Tuning a nanobody against a LigA subunit domain

An aspartate sits directly beside an exposed isoleucine on the helical surface of our target, putting a negative charge next to a greasy patch. The target is a protein from Pseudomonadota containing the LigA subunit domain of the extradiol ring-cleavage dioxygenase LigAB, and the binder is a nanobody. All complexes here are modeled, so every contact and binding outcome is a prediction rather than a measurement.

Target sequence: MAVGAKRYQELVYLCDSAMREHYIARARAAEDPTDASISELSAAEIALIDCQDYDLFQKRLMQWGLSENELSVLRLQAIESGGGSLEEVVRFHEIRD

Starting nanobody: QVQLVETGGGSVQAGDSLTLSCAASERLDSFDYLGWYRQVPGKEREPVAALRYSTGRTNYADSVEGRFTISRDNAKNTMYLRMSSLKPEDTAVYYCAAIRRLPYGRYDYYWGQGTQVTVSS

Co-folded model of the target and the binder:
């Protein structure tokens, strides 16, 4: 379980990063649609593959008995150790919860 | 300075196979994600295939699942898109992409200039 908790936290960080970059790229492409901004959005969509891994691993941990409270603690720890702000942590939970 | 160069595009008939190549100027293992996307002029671009380098996990657009395969040859610093059972709907400019994670959840994006694939009925 300790190895599983660390892997879960890594996936949280990777998915959060990909979602933030995708949100930024989408906003830029909507505001200023150039070949460059549209290409960056398309590339940012590729990185969202990590959110599929995160979602699958979370479901596996729940099947193995981790509670939502335990998962929430792990998610907050992953975001804070990755340098995220409290506002970013709150937004992340709103998107996923 | 990262450069990506696509080759292998061309005109083929429906049902044919075609393999696109994307040569990178750096080692592929220096990137976190590899992928292909495509765009028909005047339409939205779409991701076609993605590969997470560290795990080898792949993902495909529904429209190409089972027909296209992304792969890589690390010795040649080259990624590939093998396209089989091509349809006229696959006609597009195809772009390869490479993505590197930076500190603080930022990303560098690198992409090629594109190669035309035309599939005639």
């Amino acid at each position: 379980m300790a190895v599983g908790a660390k892997r879960y936290q890594e996936l949280v960080y990777l998915c959060d990063s990909a979602m933030r970059e995708h949100y930024i790229a989408r906003a830029r492409a909507a505001e200023d649609p150039t070949d460059a901004s549209i290409s960056e959005l398309s590339a940012a969509e590729i990185a969202l593959i990590d959110c599929q891994d995160y979602d699958l691993f979370q479901k596996r941990l729940m099947q193995w008995g981790l509670s939502e409270n335990e998962l929430s603690v792990l998610r907050l720890q992953a975001i804070e150790s990755g340098g995220g702000s409290l506002e970013e942590v709150v937004r992340f939970h709103e998107i996923r919860d | 300075q990262v450069q990506l160069v696509e080759t292998g595009g061309g005109s083929v008939q429906a049902g044919d196979s075609l393999t696109l190549s994307c040569a990178a100027s750096e080692r592929l293992d220096s990137f976190d994600y590899l992928g292909w996307y495509r765009q028909v002029p005047g339409k939205e671009r779409e991701p076609v295939a993605a590969l997470r380098y560290s795990t080898g996990r792949t993902n495909y657009a529904d429209s190409v699942e089972g027909r296209f395969t992304i792969s890589r040859d690390n010795a040649k610093n080259t990624m590939y898109l093998r396209m089989s059972s091509l349809k006229p709907e696959d006609t597009a400019v195809y772009y390869c992409a490479a993505i590197r994670r930076l500190p603080y959840g930022r990303y560098d994006y690198y992409w090629g200039q594109g190669t035309q694939v035309t599939v005639s009925s």

Residues are numbered sequentially along each chain, not by an antibody scheme. Changes are always in the nanobody, and each variant is built from and compared with the incumbent, the best design so far.

Problem: In CDR1, Y33 rests against target A47, I49 and D50 and hydrogen-bonds to D50, while G35 grazes target I46. R106 in CDR3 has no steady partner. How should Y33I/G35R/R106Y rank against the starting design?

Solution: Far below it in predicted binding, with no reliable pose. Losing the tyrosine's hydrogen bond or crowding an arginine into a glycine's space could be responsible, but the changes cannot be separated.

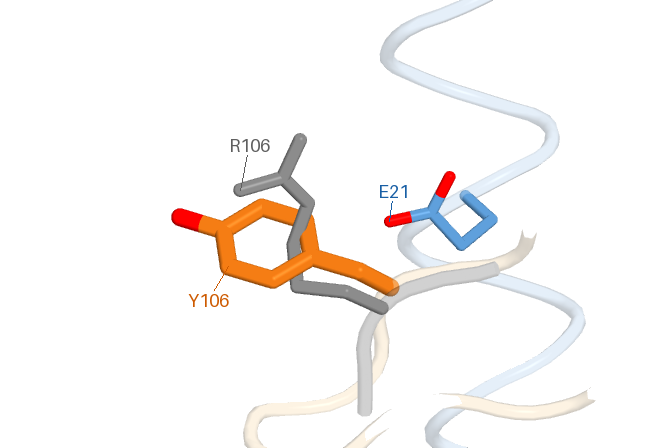
R106Y near target E21, with the variant laid onto the earlier pose, the old side chain gray, the new one orange and target residues blue. Throughout, dashed lines are the polar contacts of just the one model drawn; the text follows the consensus of the predictions, so the two can differ.

Problem: R57 in CDR2 lies against target I49 and forms a salt bridge with D53. G35 skims target I46, and G105 in CDR3 skims target Y13, S17 and E21. Does G35A/R57N/G105D damage binding?

Solution: It does; predicted binding suffers badly, and no convincing complex forms. An aspartate near target E21 may be repelled, and either glycine may be needed for loop shape.

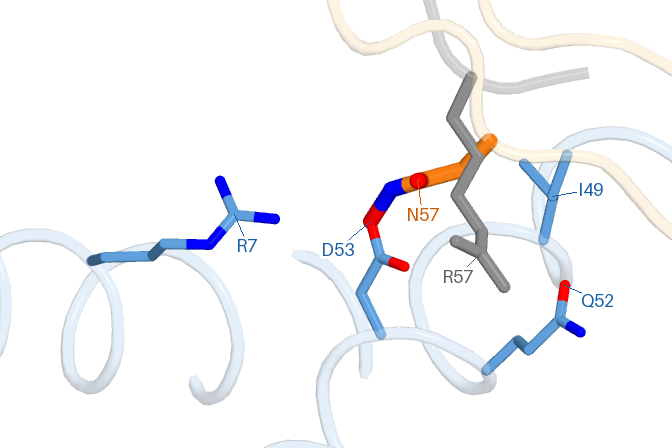
R57N with target I49, Q52 and D53.

Problem: In CDR3, Y104 brushes target Y13, D108 has no lasting contact, and Y109 leans on target E40 and A43. Does Y104S/D108S/Y109L improve binding?

Solution: Yes, the prediction improves, and this becomes the incumbent. L109 sits against target S42 and A43, S104 brushes target E21, and S108 stays unengaged. The nanobody's R101 gains a hydrogen bond to target S17, though its P47 and W111 lose contacts. Removing an acid may suit this acidic surface, but no single change can take the credit.

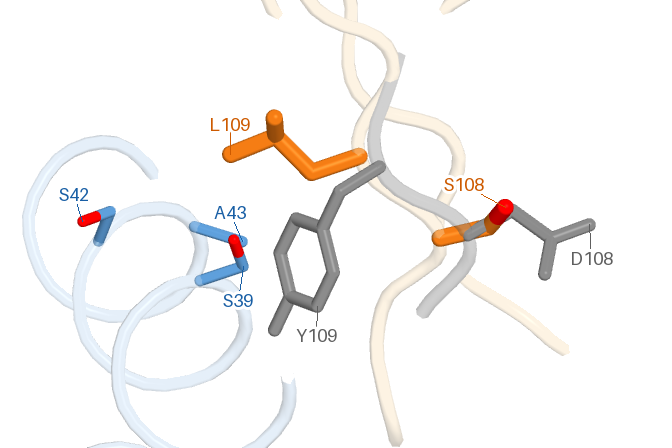
Y109L and D108S with target S39, S42 and A43, the old binder laid onto the new pose.

Problem: R106 now forms a salt bridge with target E40, while also lying near the like charge of target R28. L51 in CDR2 only grazes target I49. Could L51F/R106E give a tighter hold?

Solution: No, the predicted hold is far looser, with no dependable pose. Glutamate might suit target R28 but would repel E40, and the bulkier F51 could also disturb the nanobody's fold.

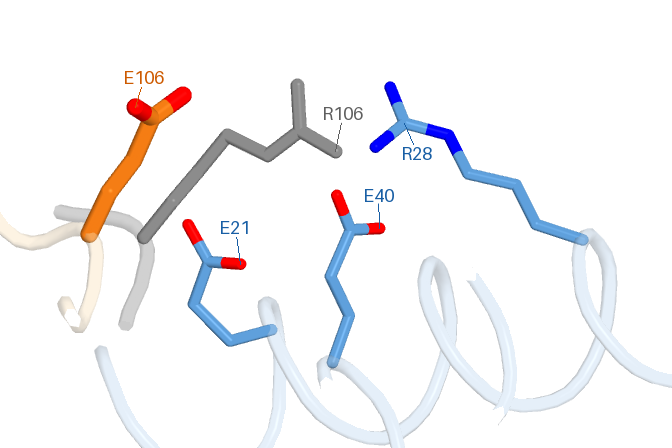
R106E with target E21, R28 and E40.

Problem: Y107 in CDR3 spreads across target E21, A43, A44 and A47. G35 and S104 lightly touch target I46 and E21, respectively. Where does G35H/S104N/Y107V rank?

Solution: Far below the incumbent in the prediction, without a credible pose. Valine may be too short to cover that surface, or histidine too large for position 35.

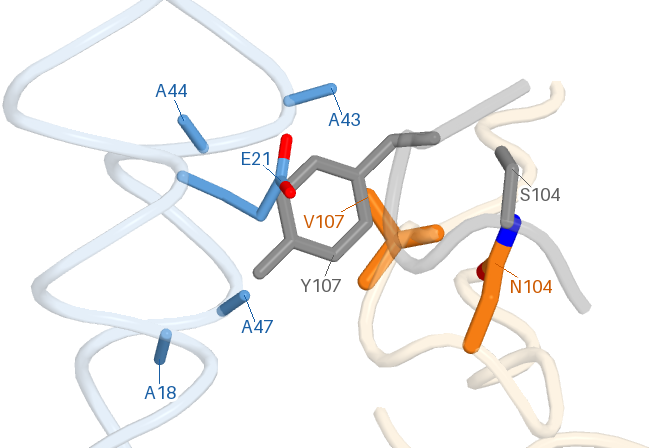
Y107V and S104N with target A18, E21, A43, A44 and A47.

Problem: L109 nestles against target S42 and A43. Does L109F on its own harm binding?

Solution: It does; predicted binding falls sharply and the pose becomes uncertain. Size alone is a poor explanation, since the starting design holds a tyrosine here. The contacts do not account for this result.

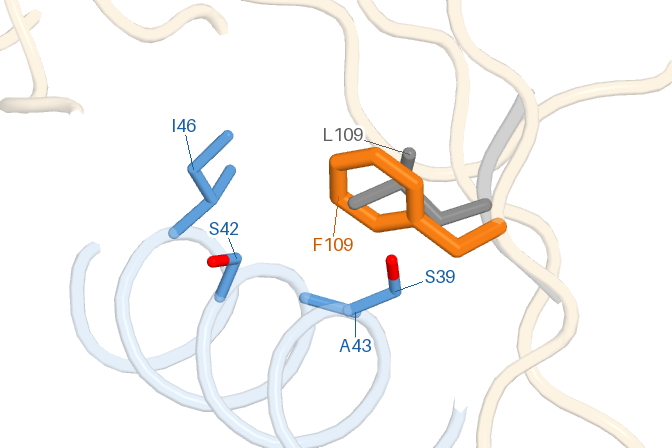
L109F with target S39, S42, A43 and I46.

Problem: R52 in CDR2 lies along target I49 and forms a salt bridge with D50. R101 in CDR3 hydrogen-bonds to target S17. Does R52Y/R101Q improve binding?

Solution: No, it makes predicted binding much worse, and no trustworthy pose emerges. Both changes remove positive charge facing an acidic target, and the lost salt bridge is a likely contributor.

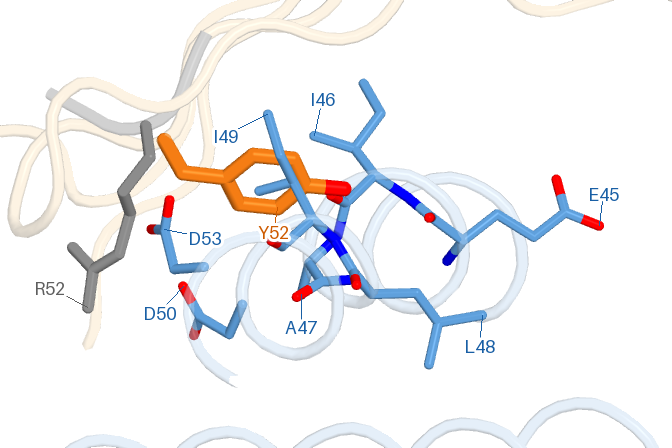
R52Y with target I49, D50 and D53, the variant laid onto the earlier pose.

Problem: S104 has only a glancing contact with target E21, and L109 meets target S42 and A43. Could S104Y/L109F tighten the hold?

Solution: No, the modeled hold is far looser, again without a settled pose. Restoring the original tyrosine at 104 does not rescue F109.

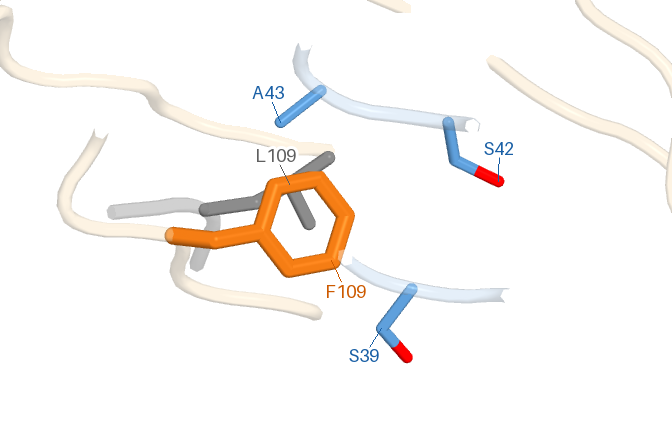
L109F with target S39, S42 and A43.

Problem: A50 in CDR2 presses its methyl group against target I46. How should A50E rank against the incumbent?

Solution: Far below it, with no believable complex predicted. This lone change probably forces a longer, charged side chain into a snug hydrophobic contact.

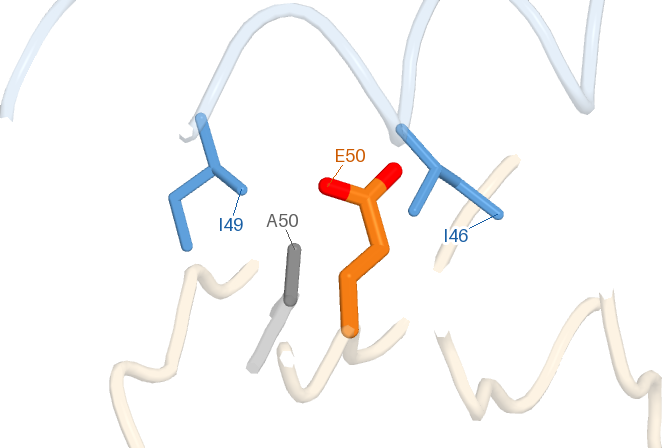
A50E with target I46 and I49.

Problem: T55 in CDR2 hydrogen-bonds to target D53. Does T55S damage binding?

Solution: It doesn't; predicted binding improves, and S55 is carried forward. Serine keeps the hydrogen bond while shedding a methyl group, and the backbone of the nanobody's T58 loses a bond to target Q52. These contacts do not explain the gain.

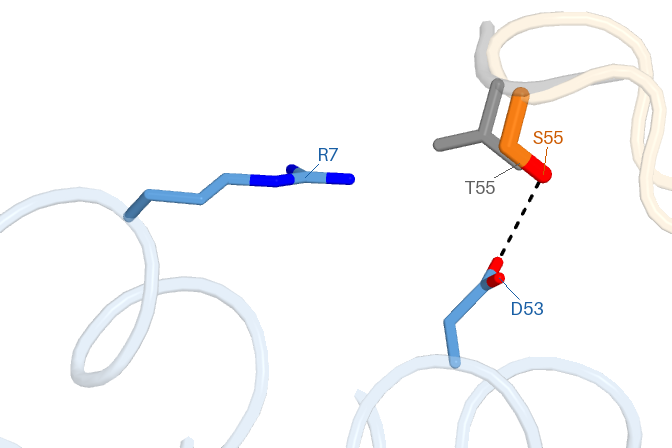
T55S with target R7 and D53.

Problem: R57 stretches over target I49, Q52, D53 and L56, with a salt bridge to D53. L109 still contacts target S42 and A43. Does R57S/L109Y improve binding?

Solution: Yes, the prediction is better, making this the incumbent. S57 hydrogen-bonds to target D53, and the restored Y109 covers target E40, A43 and A44. In the framework, Y37 trades hydrogen bonds with target S42 and E45 for one with S39, and R45 gains a salt bridge with target D35. The nanobody seems to settle differently, though either change could be the cause.

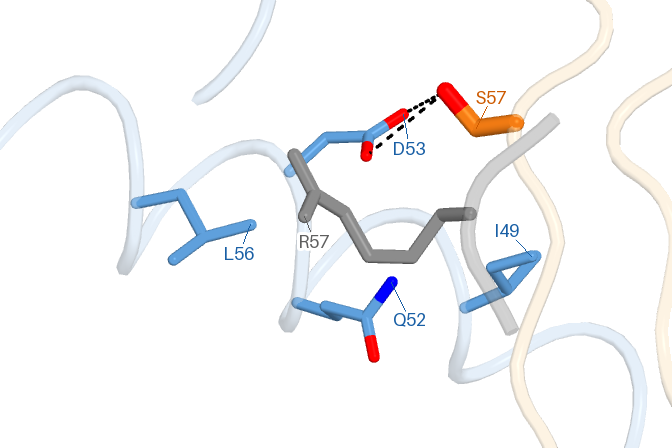
R57S with target I49, Q52, D53 and L56.

Problem: Y107 now contacts target S17, A18, E21 and A47. It hydrogen-bonds to the backbone of A18, and its own backbone bonds to E21. Could Y107L give a tighter hold?

Solution: No, the predicted hold stays similar, so Y107 remains. Leucine keeps the packing and backbone bond with target E21 but gives up the rest. The nanobody's R101 gains a hydrogen bond to target S17 and a salt bridge with D50, which may compensate.

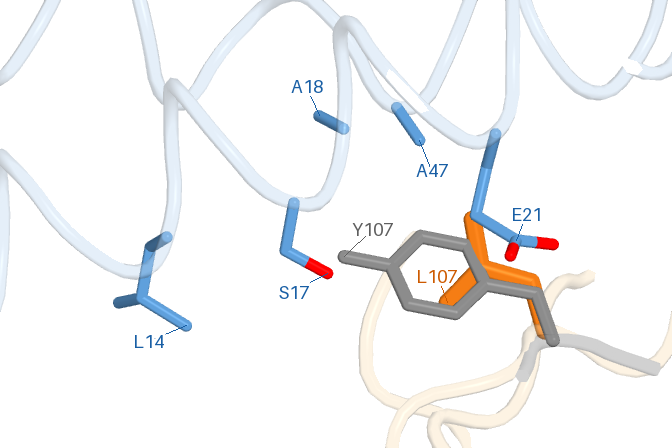
Y107L with target S17, A18, E21 and A47.

Problem: Y33 covers target A47, I49 and D50 and hydrogen-bonds to D50. A50 touches target I46 and I49, and L51 skims I49. Where does Y33R/A50E/L51G rank?

Solution: Far below the incumbent, with no reliable pose predicted. A50E was already very costly alone, so this says little about the other changes.

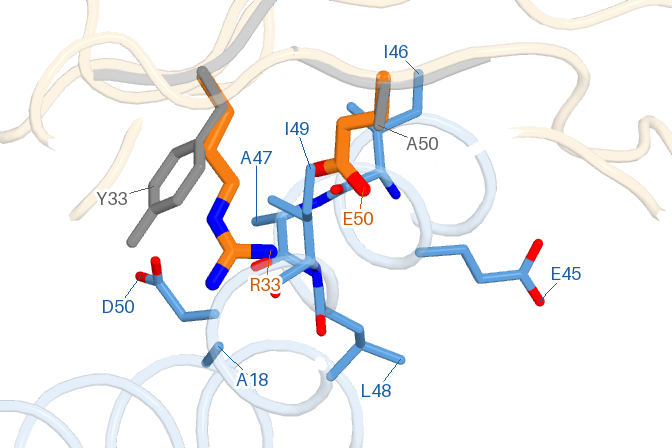
Y33R and A50E with target I46, A47, I49 and D50, the variant laid onto the earlier pose.

Problem: R106 now forms its salt bridge with target E21, still close to R28. Y107 spans target S17, A18, E21 and A47 and bonds to the A18 backbone. Does R106H/Y107F damage binding?

Solution: It doesn't; predicted binding is stable, and the incumbent stays. H106 hydrogen-bonds to target E21, while F107 keeps most of the packing and the backbone bond to E21. R101 again picks up target S17 and D50. Neither the charge at 106 nor the hydroxyl at 107 appears essential.

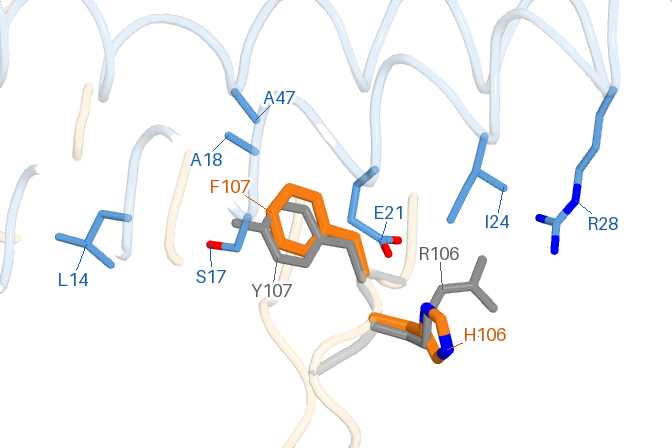
Y107F and R106H with target A18, E21, R28 and A47.

Problem: Y33 holds its place over target A47, I49 and D50, and A97 at the base of CDR3 touches target A43. Does Y33K/A97Y improve binding?

Solution: No, predicted binding is much worse, and the model finds no firm placement. Lysine could pair with target D50 but lacks a flat ring, and tyrosine may overfill the gap between the alanines. Either could be the problem.

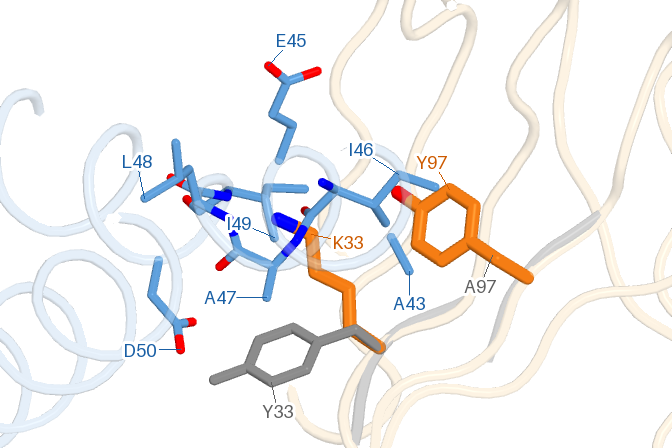
Y33K and A97Y with target A43, A47, I49 and D50, the variant laid onto the earlier pose.

Problem: R52 still lies across target I49 and D50, forming a salt bridge with D50. Could R52Y alone tighten the hold?

Solution: No, the predicted hold is far looser, with no convincing pose. This isolates position 52. Arginine probably suits it because its hydrocarbon stem can touch the isoleucine while its charged tip pairs with the aspartate.

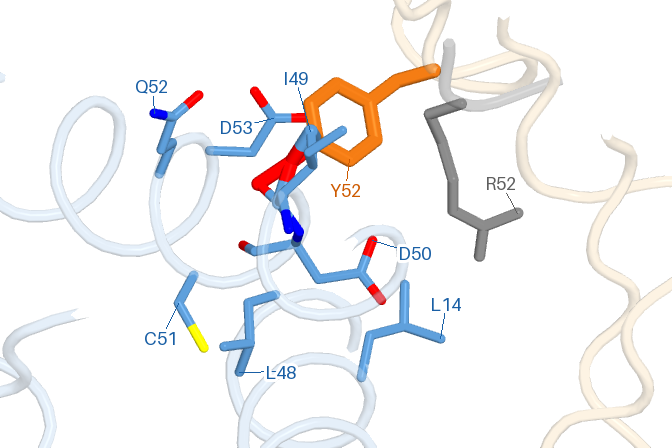
R52Y with target I49, D50 and D53.

Problem: S55 now only grazes target D53, S57 hydrogen-bonds to it, and Y109 covers target E40, A43 and A44. How should S55T/S57R/Y109Q rank?

Solution: Below the incumbent in predicted binding, so it is not kept. T55 and R57 regain their bonds to target D53, and Q109 touches target S39 and A43. However, the framework loses the Y37 bond to target S39 and the R45 salt bridge with target D35. Reversing earlier changes and removing the ring may both contribute.

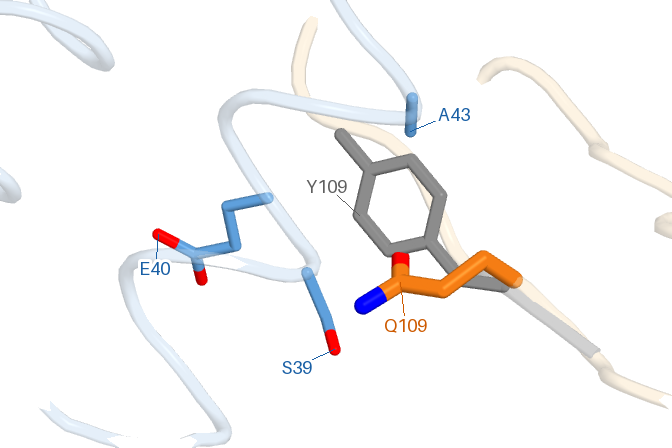
Y109Q with target S39, E40 and A43, the old binder laid onto the new pose.

The best design overall carries T55S/R57S/Y104S/D108S, with position 109 back at its original tyrosine. It is predicted to bind far better than the start, and its interface is modeled with confidence.

Final nanobody: QVQLVETGGGSVQAGDSLTLSCAASERLDSFDYLGWYRQVPGKEREPVAALRYSSGSTNYADSVEGRFTISRDNAKNTMYLRMSSLKPEDTAVYYCAAIRRLPSGRYSYYWGQGTQVTVSS

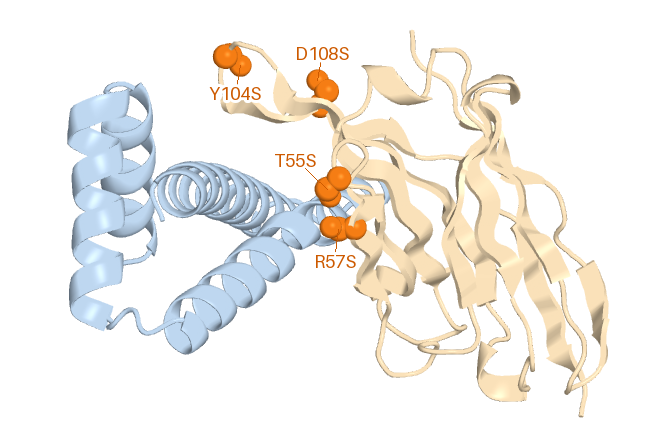
The final complex, with the target pale blue, the binder pale orange and side chains that differ from the start as orange spheres.

The predictions favor a binder that covers the target's I46, A47 and I49 while answering the neighboring acids. The clearest preferences are arginine at nanobody position 52, paired with target D50, and a small nonpolar side chain at 50. Y33 and I99 complete that patch, though Y33 is only changed alongside other residues and I99 is never varied. Near target D53, serine is favored at 55, and a serine hydrogen bond can replace the salt bridge at 57.

Along the same face, the best model sets Y109 against target E40, A43 and A44, with framework Y37 and R45 reaching target S39 and D35. There is more freedom near target E21, where 107 accepts tyrosine, leucine or, together with H106, phenylalanine. The serines at 104 and 108 are favored only as part of a group.

The changes to avoid are glutamate at 50, tyrosine at 52 and, in the background tested, phenylalanine at 109. On weaker evidence from combined changes, the predictions also favor keeping positions 35 and 97 small and keeping acids out of 105 and 106.